An antibody against a DUF4148 domain-containing protein

Let us begin with a proline. It sits at the start of a helix in our target, a bacterial DUF4148 domain-containing protein, with an arginine next door and small nonpolar side chains around it. Our binder is an antibody Fv, numbered sequentially along each chain.

The target: MLAVASATPVLAGPDETPGIDRREQRQEERIQDGVRSGALTPREAAKLEAEQARIRAKEQAMKADGVVTRGERKELQRDLDRSSRHIAREKHDKQGR

The starting binder: VH: QVQLVQSGAEVKKPGSSVKVSCKASGGTFSNLTASWVRQAPGQGLEWMGGIITEFDLINYAQKFQGRVTITADESTSTAYMELSSLRSEDTAVYYCARVSDSGSGDSDSYFIALEIWGQGTTVTVSS VL: QSALTQPASVSASPGQSITISCTGTSSDVGGIRYVSWYQQHPGKAPKLLIFDVSKRPSGVSHRFSGSKSGNTASLTISGLQAEDEADYYCASGIVVVNIVFGTGTKVTVL

Co-folded model of the target and the binder:
Amino acid sequence: MLAVASATPVLAGPDETPGIDRREQRQEERIQDGVRSGALTPREAAKLEAEQARIRAKEQAMKADGVVTRGERKELQRDLDRSSRHIAREKHDKQGR
Amino acid sequence: QVQLVQSGAEVKKPGSSVKVSCKASGGTFSNLTASWVRQAPGQGLEWMGGIITEFDLINYAQKFQGRVTITADESTSTAYMELSSLRSEDTAVYYCARVSDSGSGDSDSYFIALEIWGQGTTVTVSS
Amino acid sequence: QSALTQPASVSASPGQSITISCTGTSSDVGGIRYVSWYQQHPGKAPKLLIFDVSKRPSGVSHRFSGSKSGNTASLTISGLQAEDEADYYCASGIVVVNIVFGTGTKVTVL
Repeated sequence: MLAVASATPVLAGPDETPGIDRREQRQEERIQDGVRSGALTPREAAKLEAEQARIRAKEQAMKADGVVTRGERKELQRDLDRSSRHIAREKHDKQGR
Repeated sequence: QVQLVQSGAEVKKPGSSVKVSCKASGGTFSNLTASWVRQAPGQGLEWMGGIITEFDLINYAQKFQGRVTITADESTSTAYMELSSLRSEDTAVYYCARVSDSGSGDSDSYFIALEIWGQGTTVTVSS
Repeated sequence: QSALTQPASVSASPGQSITISCTGTSSDVGGIRYVSWYQQHPGKAPKLLIFDVSKRPSGVSHRFSGSKSGNTASLTISGLQAEDEADYYCASGIVVVNIVFGTGTKVTVL
């Protein structure tokens, strides 16, 4: 007799955004790494953090009614995609400084 | 020339809130980069959070997330820090501090040190 | 992020030199990047002494110097004077973004 580990997928609640939350955390870590290594100037880091804060504020507003729609999730993911490219660009553009 | 003048000492009961003000002379909120730093009796300096008005950025230390609110009033050149759900361990001197906003010529040095400090506001939390 | 580690106290006689260390908990190469140092006399607000590792603001004595090697920053006070008796704090990082203070060092002039 084999015990079948029936792993029911843990579905996000209607106002939960775990994938977005993980991306937010990873992007914060990338900004902090850039500051510590010198790949980001203080001004560049502050601008990237302001982008991160605007994404978090938008997410909070979307969660206000207890439901984050599929379209709203896609909008947040697009915002995170753009911010990720900005983080990468700023970190790489400073290699010759 | 730039000075930061903070509101006076406060005695609070546990569970209440305190709102400390910090008025800048000679500056504007559109150019403020300010931090709030506290120091419990006999203890070190602890960064709580701050604001960079140029970028509309308000950021809080994780320890204070959910209990601290930092705001500014442009018409009075005043920043505020409000700490809610006070406990006895919140007894401390609360400082506002800011970067230099004049004469440096190097925009990167603008963000890397707290040059100007308020006089501090003592908050005592006791029953 | 954890506080930066400093010795609790350092003492020396007038005229001597002292060095205060400030060590980050390592999280990556170069750990400490934008270092500042603050002096605090009893009952007073902190005063900026050093920024960007080794730069002195206008009006700060050349007796104060800063340096960094790896994950450790250092403040050196040469020609120690009675008024140097105070608490000293390092900080690392960018204001509002990720600044963190050290644990503080009491300097006693014997």

Every structure and effect here comes from computation, and nothing is measured. We compare each design with the best so far, which we call the reference.

We first try heavy-chain Phe111Arg, in CDR-H3, where the phenylalanine rests against the target's Pro42 and Arg43. The prediction is a loss of affinity, and the complex cannot be modelled reliably. Plausibly, the proline loses a nonpolar partner while a positive charge arrives beside Arg43.

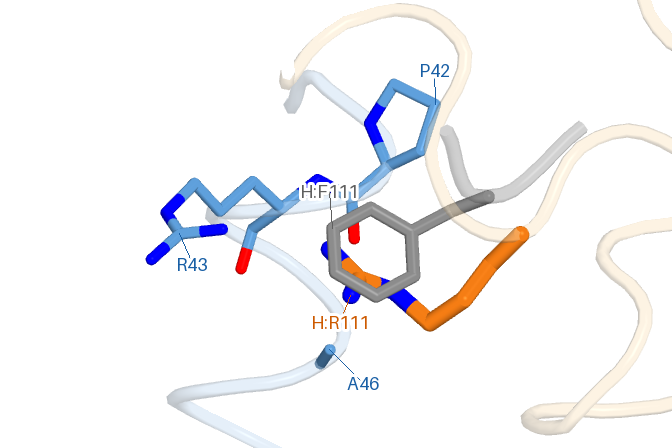
Heavy-chain Phe111Arg near Pro42, Arg43 and Ala46, with the old side chain gray, the new one orange and target residues blue. Each close-up shows one of several predicted models, with close polar atoms joined by dashes; the description keeps to bonds found in a majority of the models.

Next come light-chain Gly31Ala and Tyr34Phe, in CDR-L1. The glycine grazes the target's Arg36, and the tyrosine lies against its Val35 and Pro42. Predicted binding is level with the reference. Both positions keep their contacts, suggesting that the tyrosine's hydroxyl is dispensable in this setting.

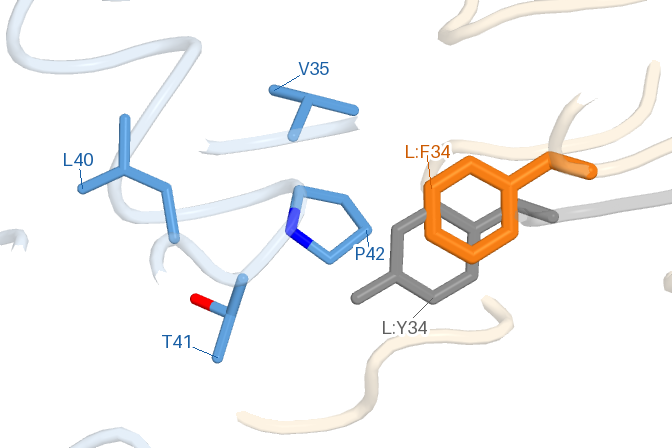
Light-chain Tyr34Phe with the target's Val35, Leu40, Thr41 and Pro42.

Light-chain Ser54Asn changes a CDR-L2 residue with no lasting hold on the target. In the modelled complex, the substitution is affinity-neutral. Asparagine makes no regular contact either, so the target probably cannot sense the difference.

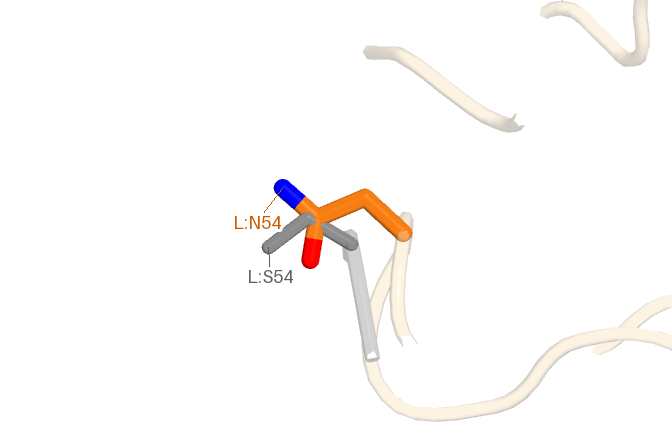
Light-chain Ser54Asn, with no target residue near enough to draw.

Now take heavy-chain Glu54Tyr, in CDR-H2, where the glutamate forms a salt bridge with the target's Arg43. Predicted binding suffers, and no dependable arrangement of the complex emerges. Tyrosine is bulky and neutral, so the missing charge pair is a likely cause.

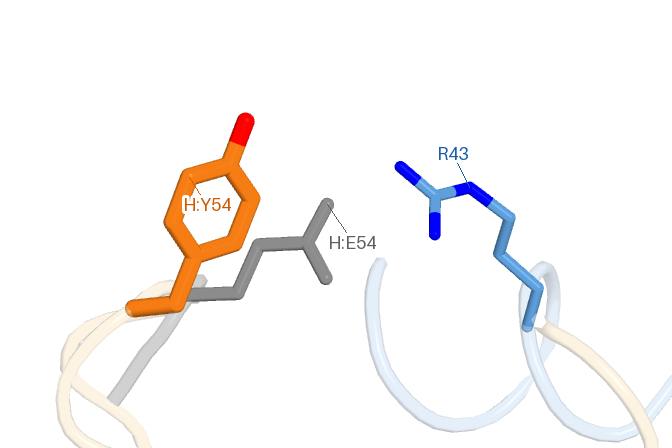
Heavy-chain Glu54Tyr beside the target's Arg43.

Light-chain Asp28Asn and Tyr34Lys arrive together. The aspartate brushes the target's Arg36, while the tyrosine covers Val35 and Pro42. Expected affinity is severely compromised, and the binder's placement becomes uncertain. Lysine seems a poor match for that nonpolar patch, but removing an acid near Arg36 could also contribute.

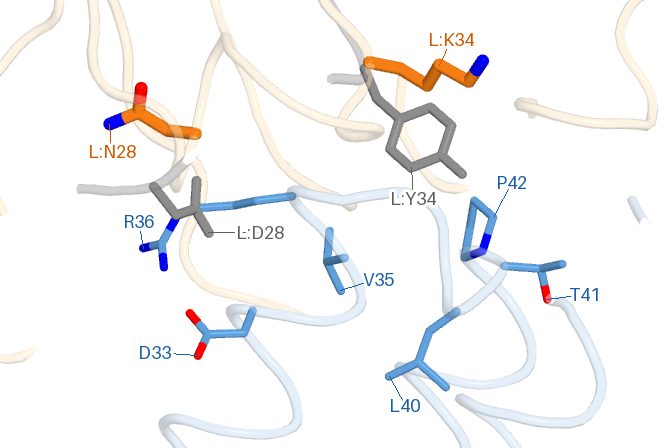
Light-chain Asp28Asn and Tyr34Lys, laid onto the earlier pose, near the target's Val35, Arg36 and Pro42.

Heavy-chain Asp101Glu lengthens a CDR-H3 side chain that has no consistent target contact. The predicted affinity comes out about equal. Glutamate keeps the charge and also stays clear of the target, which probably explains the tie.

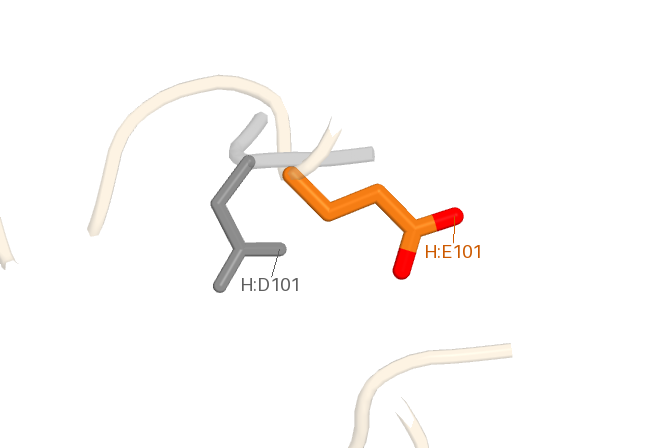
Heavy-chain Asp101Glu, with no target residue close enough to show.

Consider light-chain Val29Ala with Gly30Trp. The valine only skims the target's Arg36, and the glycine has no regular partner. Here we find a predicted gain in binding, and this design becomes the reference. Ala29 meets the target's Gln32 and makes a backbone hydrogen bond to Arg36, while Trp30 lies against Gln32 and Val35. The broad ring may extend the covered surface, and the smaller neighbor may let the loop approach, but we cannot divide the credit.

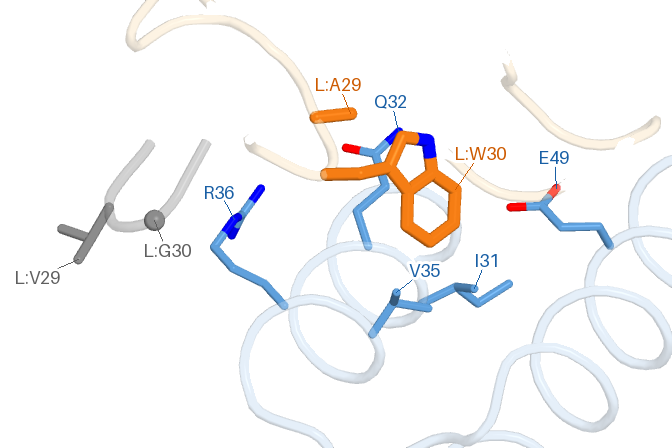
Light-chain Val29Ala and Gly30Trp, with the old binder laid onto the new pose, near the target's Gln32, Val35 and Arg36.

We turn to heavy-chain Leu57Val and Ile112Trp. In the reference, the leucine, in CDR-H2, touches the target's Ala50, and the isoleucine, in CDR-H3, touches Pro42. The pair is computed to reduce affinity. Val57 reaches Glu49 and Ala50, and Trp112 stays on Pro42, but heavy-chain Phe55 leaves Arg43 and light-chain Ala29 loses both its contacts. Either change in size might unsettle the wider fit.

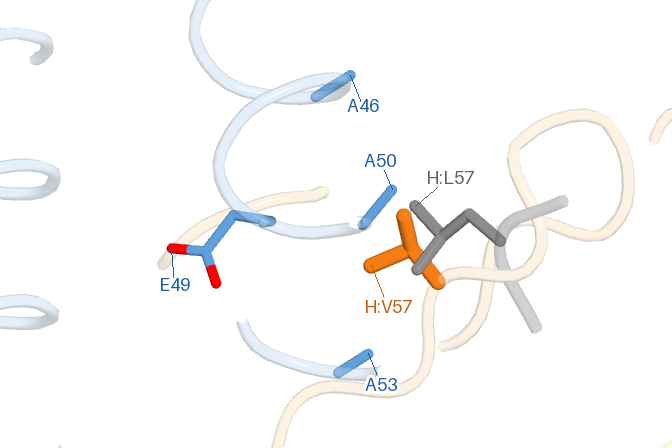
Heavy-chain Leu57Val with the target's Ala46, Glu49, Ala50 and Ala53.

Light-chain Ala29Tyr replaces the alanine that meets the target's Gln32 and bonds to Arg36. Modelled binding is essentially unaffected. Tyrosine keeps Gln32 and leans on Glu28, hydrogen-bonding to it, but gives up the Arg36 bond. That looks like an even trade, and we keep alanine.

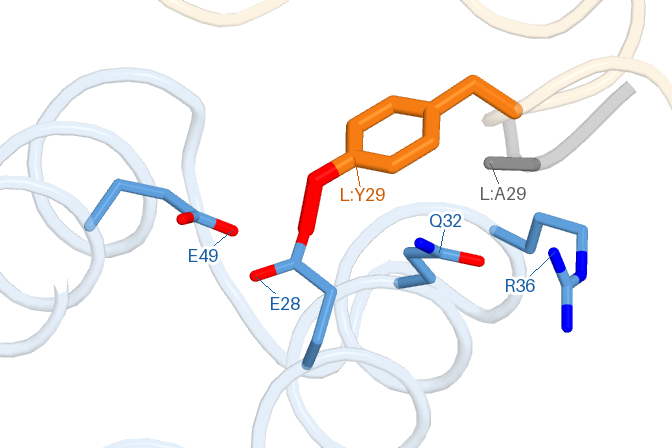
Light-chain Ala29Tyr with the target's Glu28, Gln32 and Arg36.

Now we combine heavy-chain Phe55Lys with light-chain Tyr34Ile. The phenylalanine lies across the target's Arg43, Ala46 and Lys47, with a backbone hydrogen bond to Arg54; the tyrosine covers Val35 and Pro42. Predicted affinity is badly impaired, and no trustworthy complex results. Two rings disappear at once, and lysine faces positive neighbors, so either substitution could be responsible.

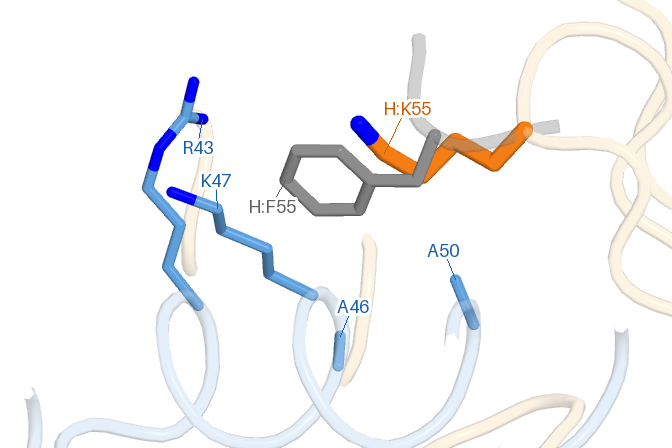
Heavy-chain Phe55Lys with the target's Arg43, Ala46, Lys47 and Ala50.

Heavy-chain Glu54Asp shortens the acid paired with the target's Arg43, and light-chain Ala29Leu enlarges the residue beside Gln32 and Arg36. The prediction is lower affinity. Leu29 preserves alanine's contacts and heavy-chain Phe111 picks up Ala46, but Asp54 no longer holds on to the target. Aspartate's shorter reach is the likelier explanation, although it is not tested alone.

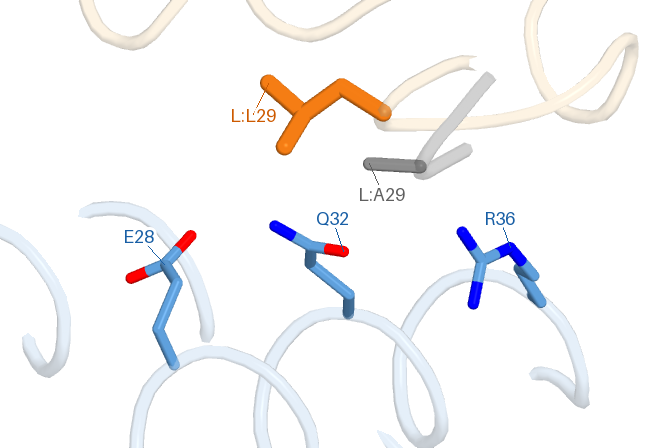
Light-chain Ala29Leu with the target's Glu28, Gln32 and Arg36.

Heavy-chain Glu54Gln comes with light-chain Tyr34Ile, altering the partner of the target's Arg43 and the ring over Val35 and Pro42. Computed binding falls below the reference. Gln54 offers Arg43 just a hydrogen bond, and Ile34 touches Gln32 and Val35, leaving the proline.

The binder also shifts. Light-chain Arg33 gains a salt bridge to the target's Asp33, and heavy-chain Phe111 reaches Ala46, but heavy-chain Phe55 loses Lys47 and Arg54, and heavy-chain Ile112 loses Pro42. The new contacts apparently cannot replace the old ones, and we cannot assign the loss to one substitution.

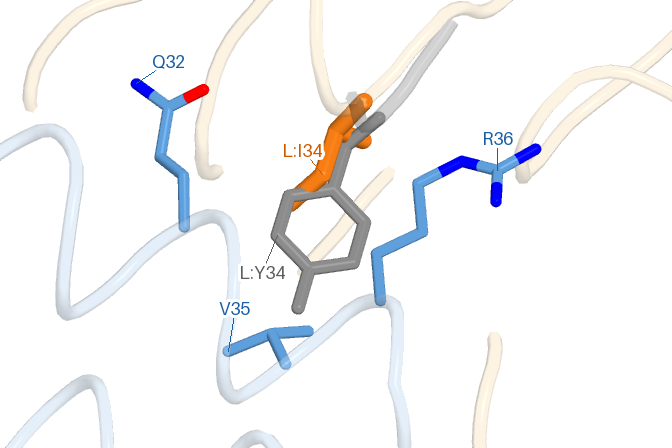
Light-chain Tyr34Ile, with the old binder laid onto the new pose, near the target's Gln32, Val35 and Arg36.

In CDR-L3, light-chain Ile94Asp changes a side chain nestled against the target's Val35 and Pro42. This substitution sharply reduces predicted affinity and leaves the binding position unresolved. A carboxylate there would probably shed water without finding a polar partner, which is costly.

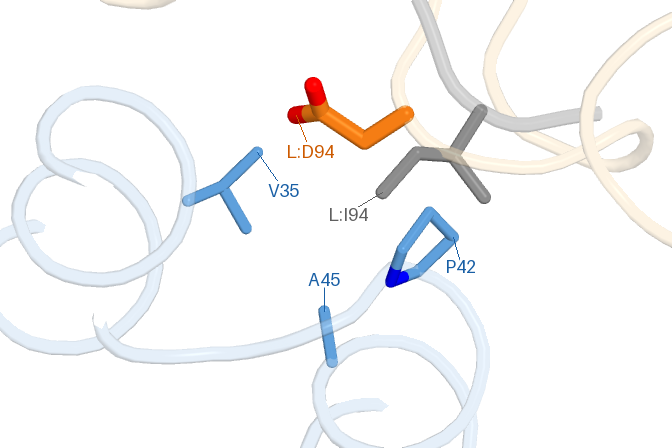
Light-chain Ile94Asp, laid onto the earlier pose, near the target's Val35, Pro42 and Ala45.

Next we pair heavy-chain Phe55Met with light-chain Trp30Ala. The phenylalanine engages the target's Arg43, Ala46, Lys47 and Arg54, and the tryptophan covers Gln32 and Val35. Modelled binding weakens. Met55 retains only Arg43 and Ala46, Ala30 merely brushes Arg36 and Ser37, and light-chain Ala29 loses its contacts too. Both rings seem to supply useful surface, though their shares are unknown.

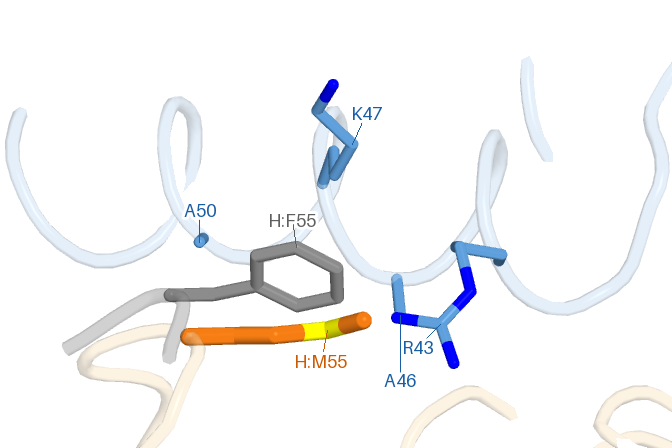
Heavy-chain Phe55Met with the target's Arg43, Ala46, Lys47 and Ala50.

Heavy-chain Ile112Tyr replaces the isoleucine against the target's Pro42. Expected affinity is improved, and we adopt this design as the reference. Tyrosine stays on the proline, while heavy-chain Phe111 gains Ala46, light-chain Arg33 gains Gly38, and light-chain Tyr34 hydrogen-bonds to the backbone of Leu40.

Aromatic faces often pair well with proline, and this one may help seat its neighbors. Tryptophan here belongs to a design with weaker predicted binding, so either ring size matters or its companion, Leu57Val, causes that loss.

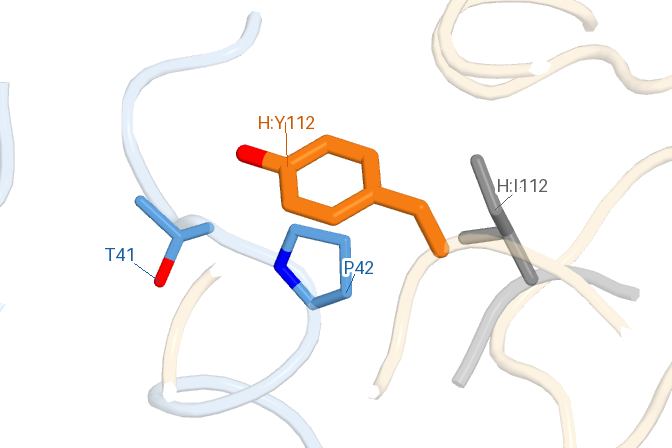
Heavy-chain Ile112Tyr with the target's Thr41 and Pro42.

With heavy-chain Leu57Tyr, we revisit the leucine touching the target's Ala50. The prediction is a gain in affinity, so this becomes the reference. Tyrosine spans Glu49, Ala50 and Ala53. Alanines leave a helix face open, and a long, flat side chain probably covers it more fully than leucine or valine can.

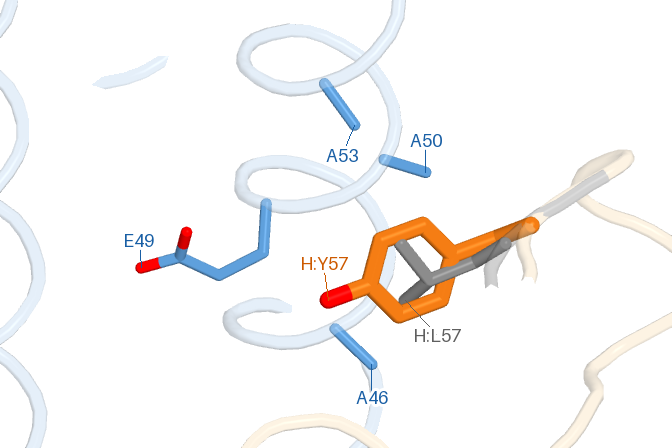
Heavy-chain Leu57Tyr with the target's Ala46, Glu49, Ala50 and Ala53.

Now consider light-chain Val95Ile and Val97Thr, in CDR-L3. Val95 has no stable target contact, whereas Val97 sits against the target's Ala46 and Glu49. Predicted binding shows a large loss relative to the reference. Neither new residue holds the target; light-chain Val96 takes over Ala46 and Glu49, and light-chain Ile94 slips off Val35. The loop appears to rearrange.

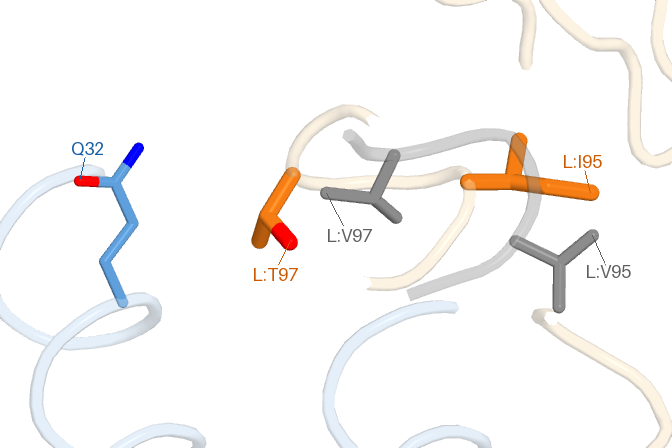
Light-chain Val95Ile and Val97Thr, with the old binder laid onto the new pose, and the target's Gln32.

Take light-chain Val95Ile alone, again replacing the valine that stays off the target. It is modelled as affinity-neutral, and we keep valine. Isoleucine finds no steady partner either. This points to Val97Thr as the main cause of the preceding loss: threonine has valine's shape, but its hydroxyl probably suits that nonpolar contact poorly.

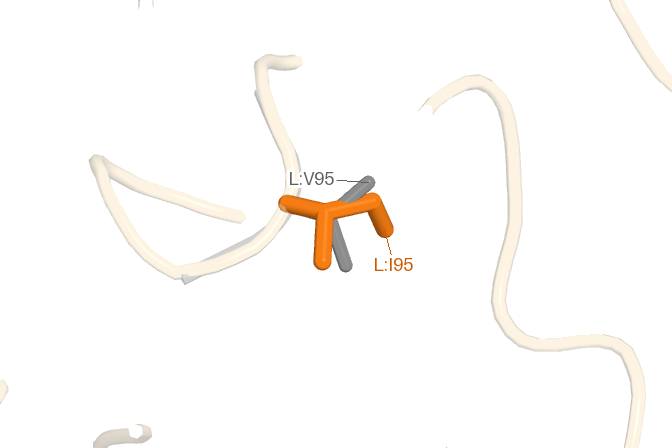
Light-chain Val95Ile, with no target residue within drawing range.

Our best design therefore carries light-chain Val29Ala and Gly30Trp with heavy-chain Ile112Tyr and Leu57Tyr. Its predicted binding is far better than the starting binder's, and its interface is modelled with confidence.

Its sequence: VH: QVQLVQSGAEVKKPGSSVKVSCKASGGTFSNLTASWVRQAPGQGLEWMGGIITEFDYINYAQKFQGRVTITADESTSTAYMELSSLRSEDTAVYYCARVSDSGSGDSDSYFYALEIWGQGTTVTVSS VL: QSALTQPASVSASPGQSITISCTGTSSDAWGIRYVSWYQQHPGKAPKLLIFDVSKRPSGVSHRFSGSKSGNTASLTISGLQAEDEADYYCASGIVVVNIVFGTGTKVTVL

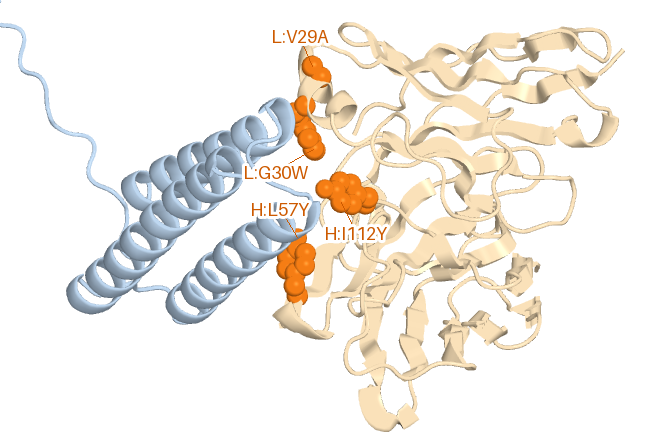
The whole final complex, with the target pale blue, the binder pale orange and the side chains that differ from the start as orange spheres.

So what does this target want? The predictions favor a largely nonpolar enclosure around its Pro42 and Val35: phenylalanine at heavy-chain 111, tyrosine at heavy-chain 112, tyrosine or phenylalanine at light-chain 34, and isoleucine at light-chain 94. Light-chain Trp30, introduced together with Ala29, extends the cover on Val35.

Along the target's helix from Arg43 to Ala53, they favor rings at heavy-chain 55 and 57 and valine at light-chain 97. The target's Arg43 appears to need a partner with both negative charge and reach, which heavy-chain Glu54 supplies.

The predictions argue against charges facing the proline patch, a positive residue beside the target's Arg43 and Lys47, a shorter or neutral replacement for heavy-chain Glu54, and a hydroxyl at light-chain 97. Conservative substitutions away from the contact surface, at heavy-chain 101 and light-chain 54 and 95, make little predicted difference.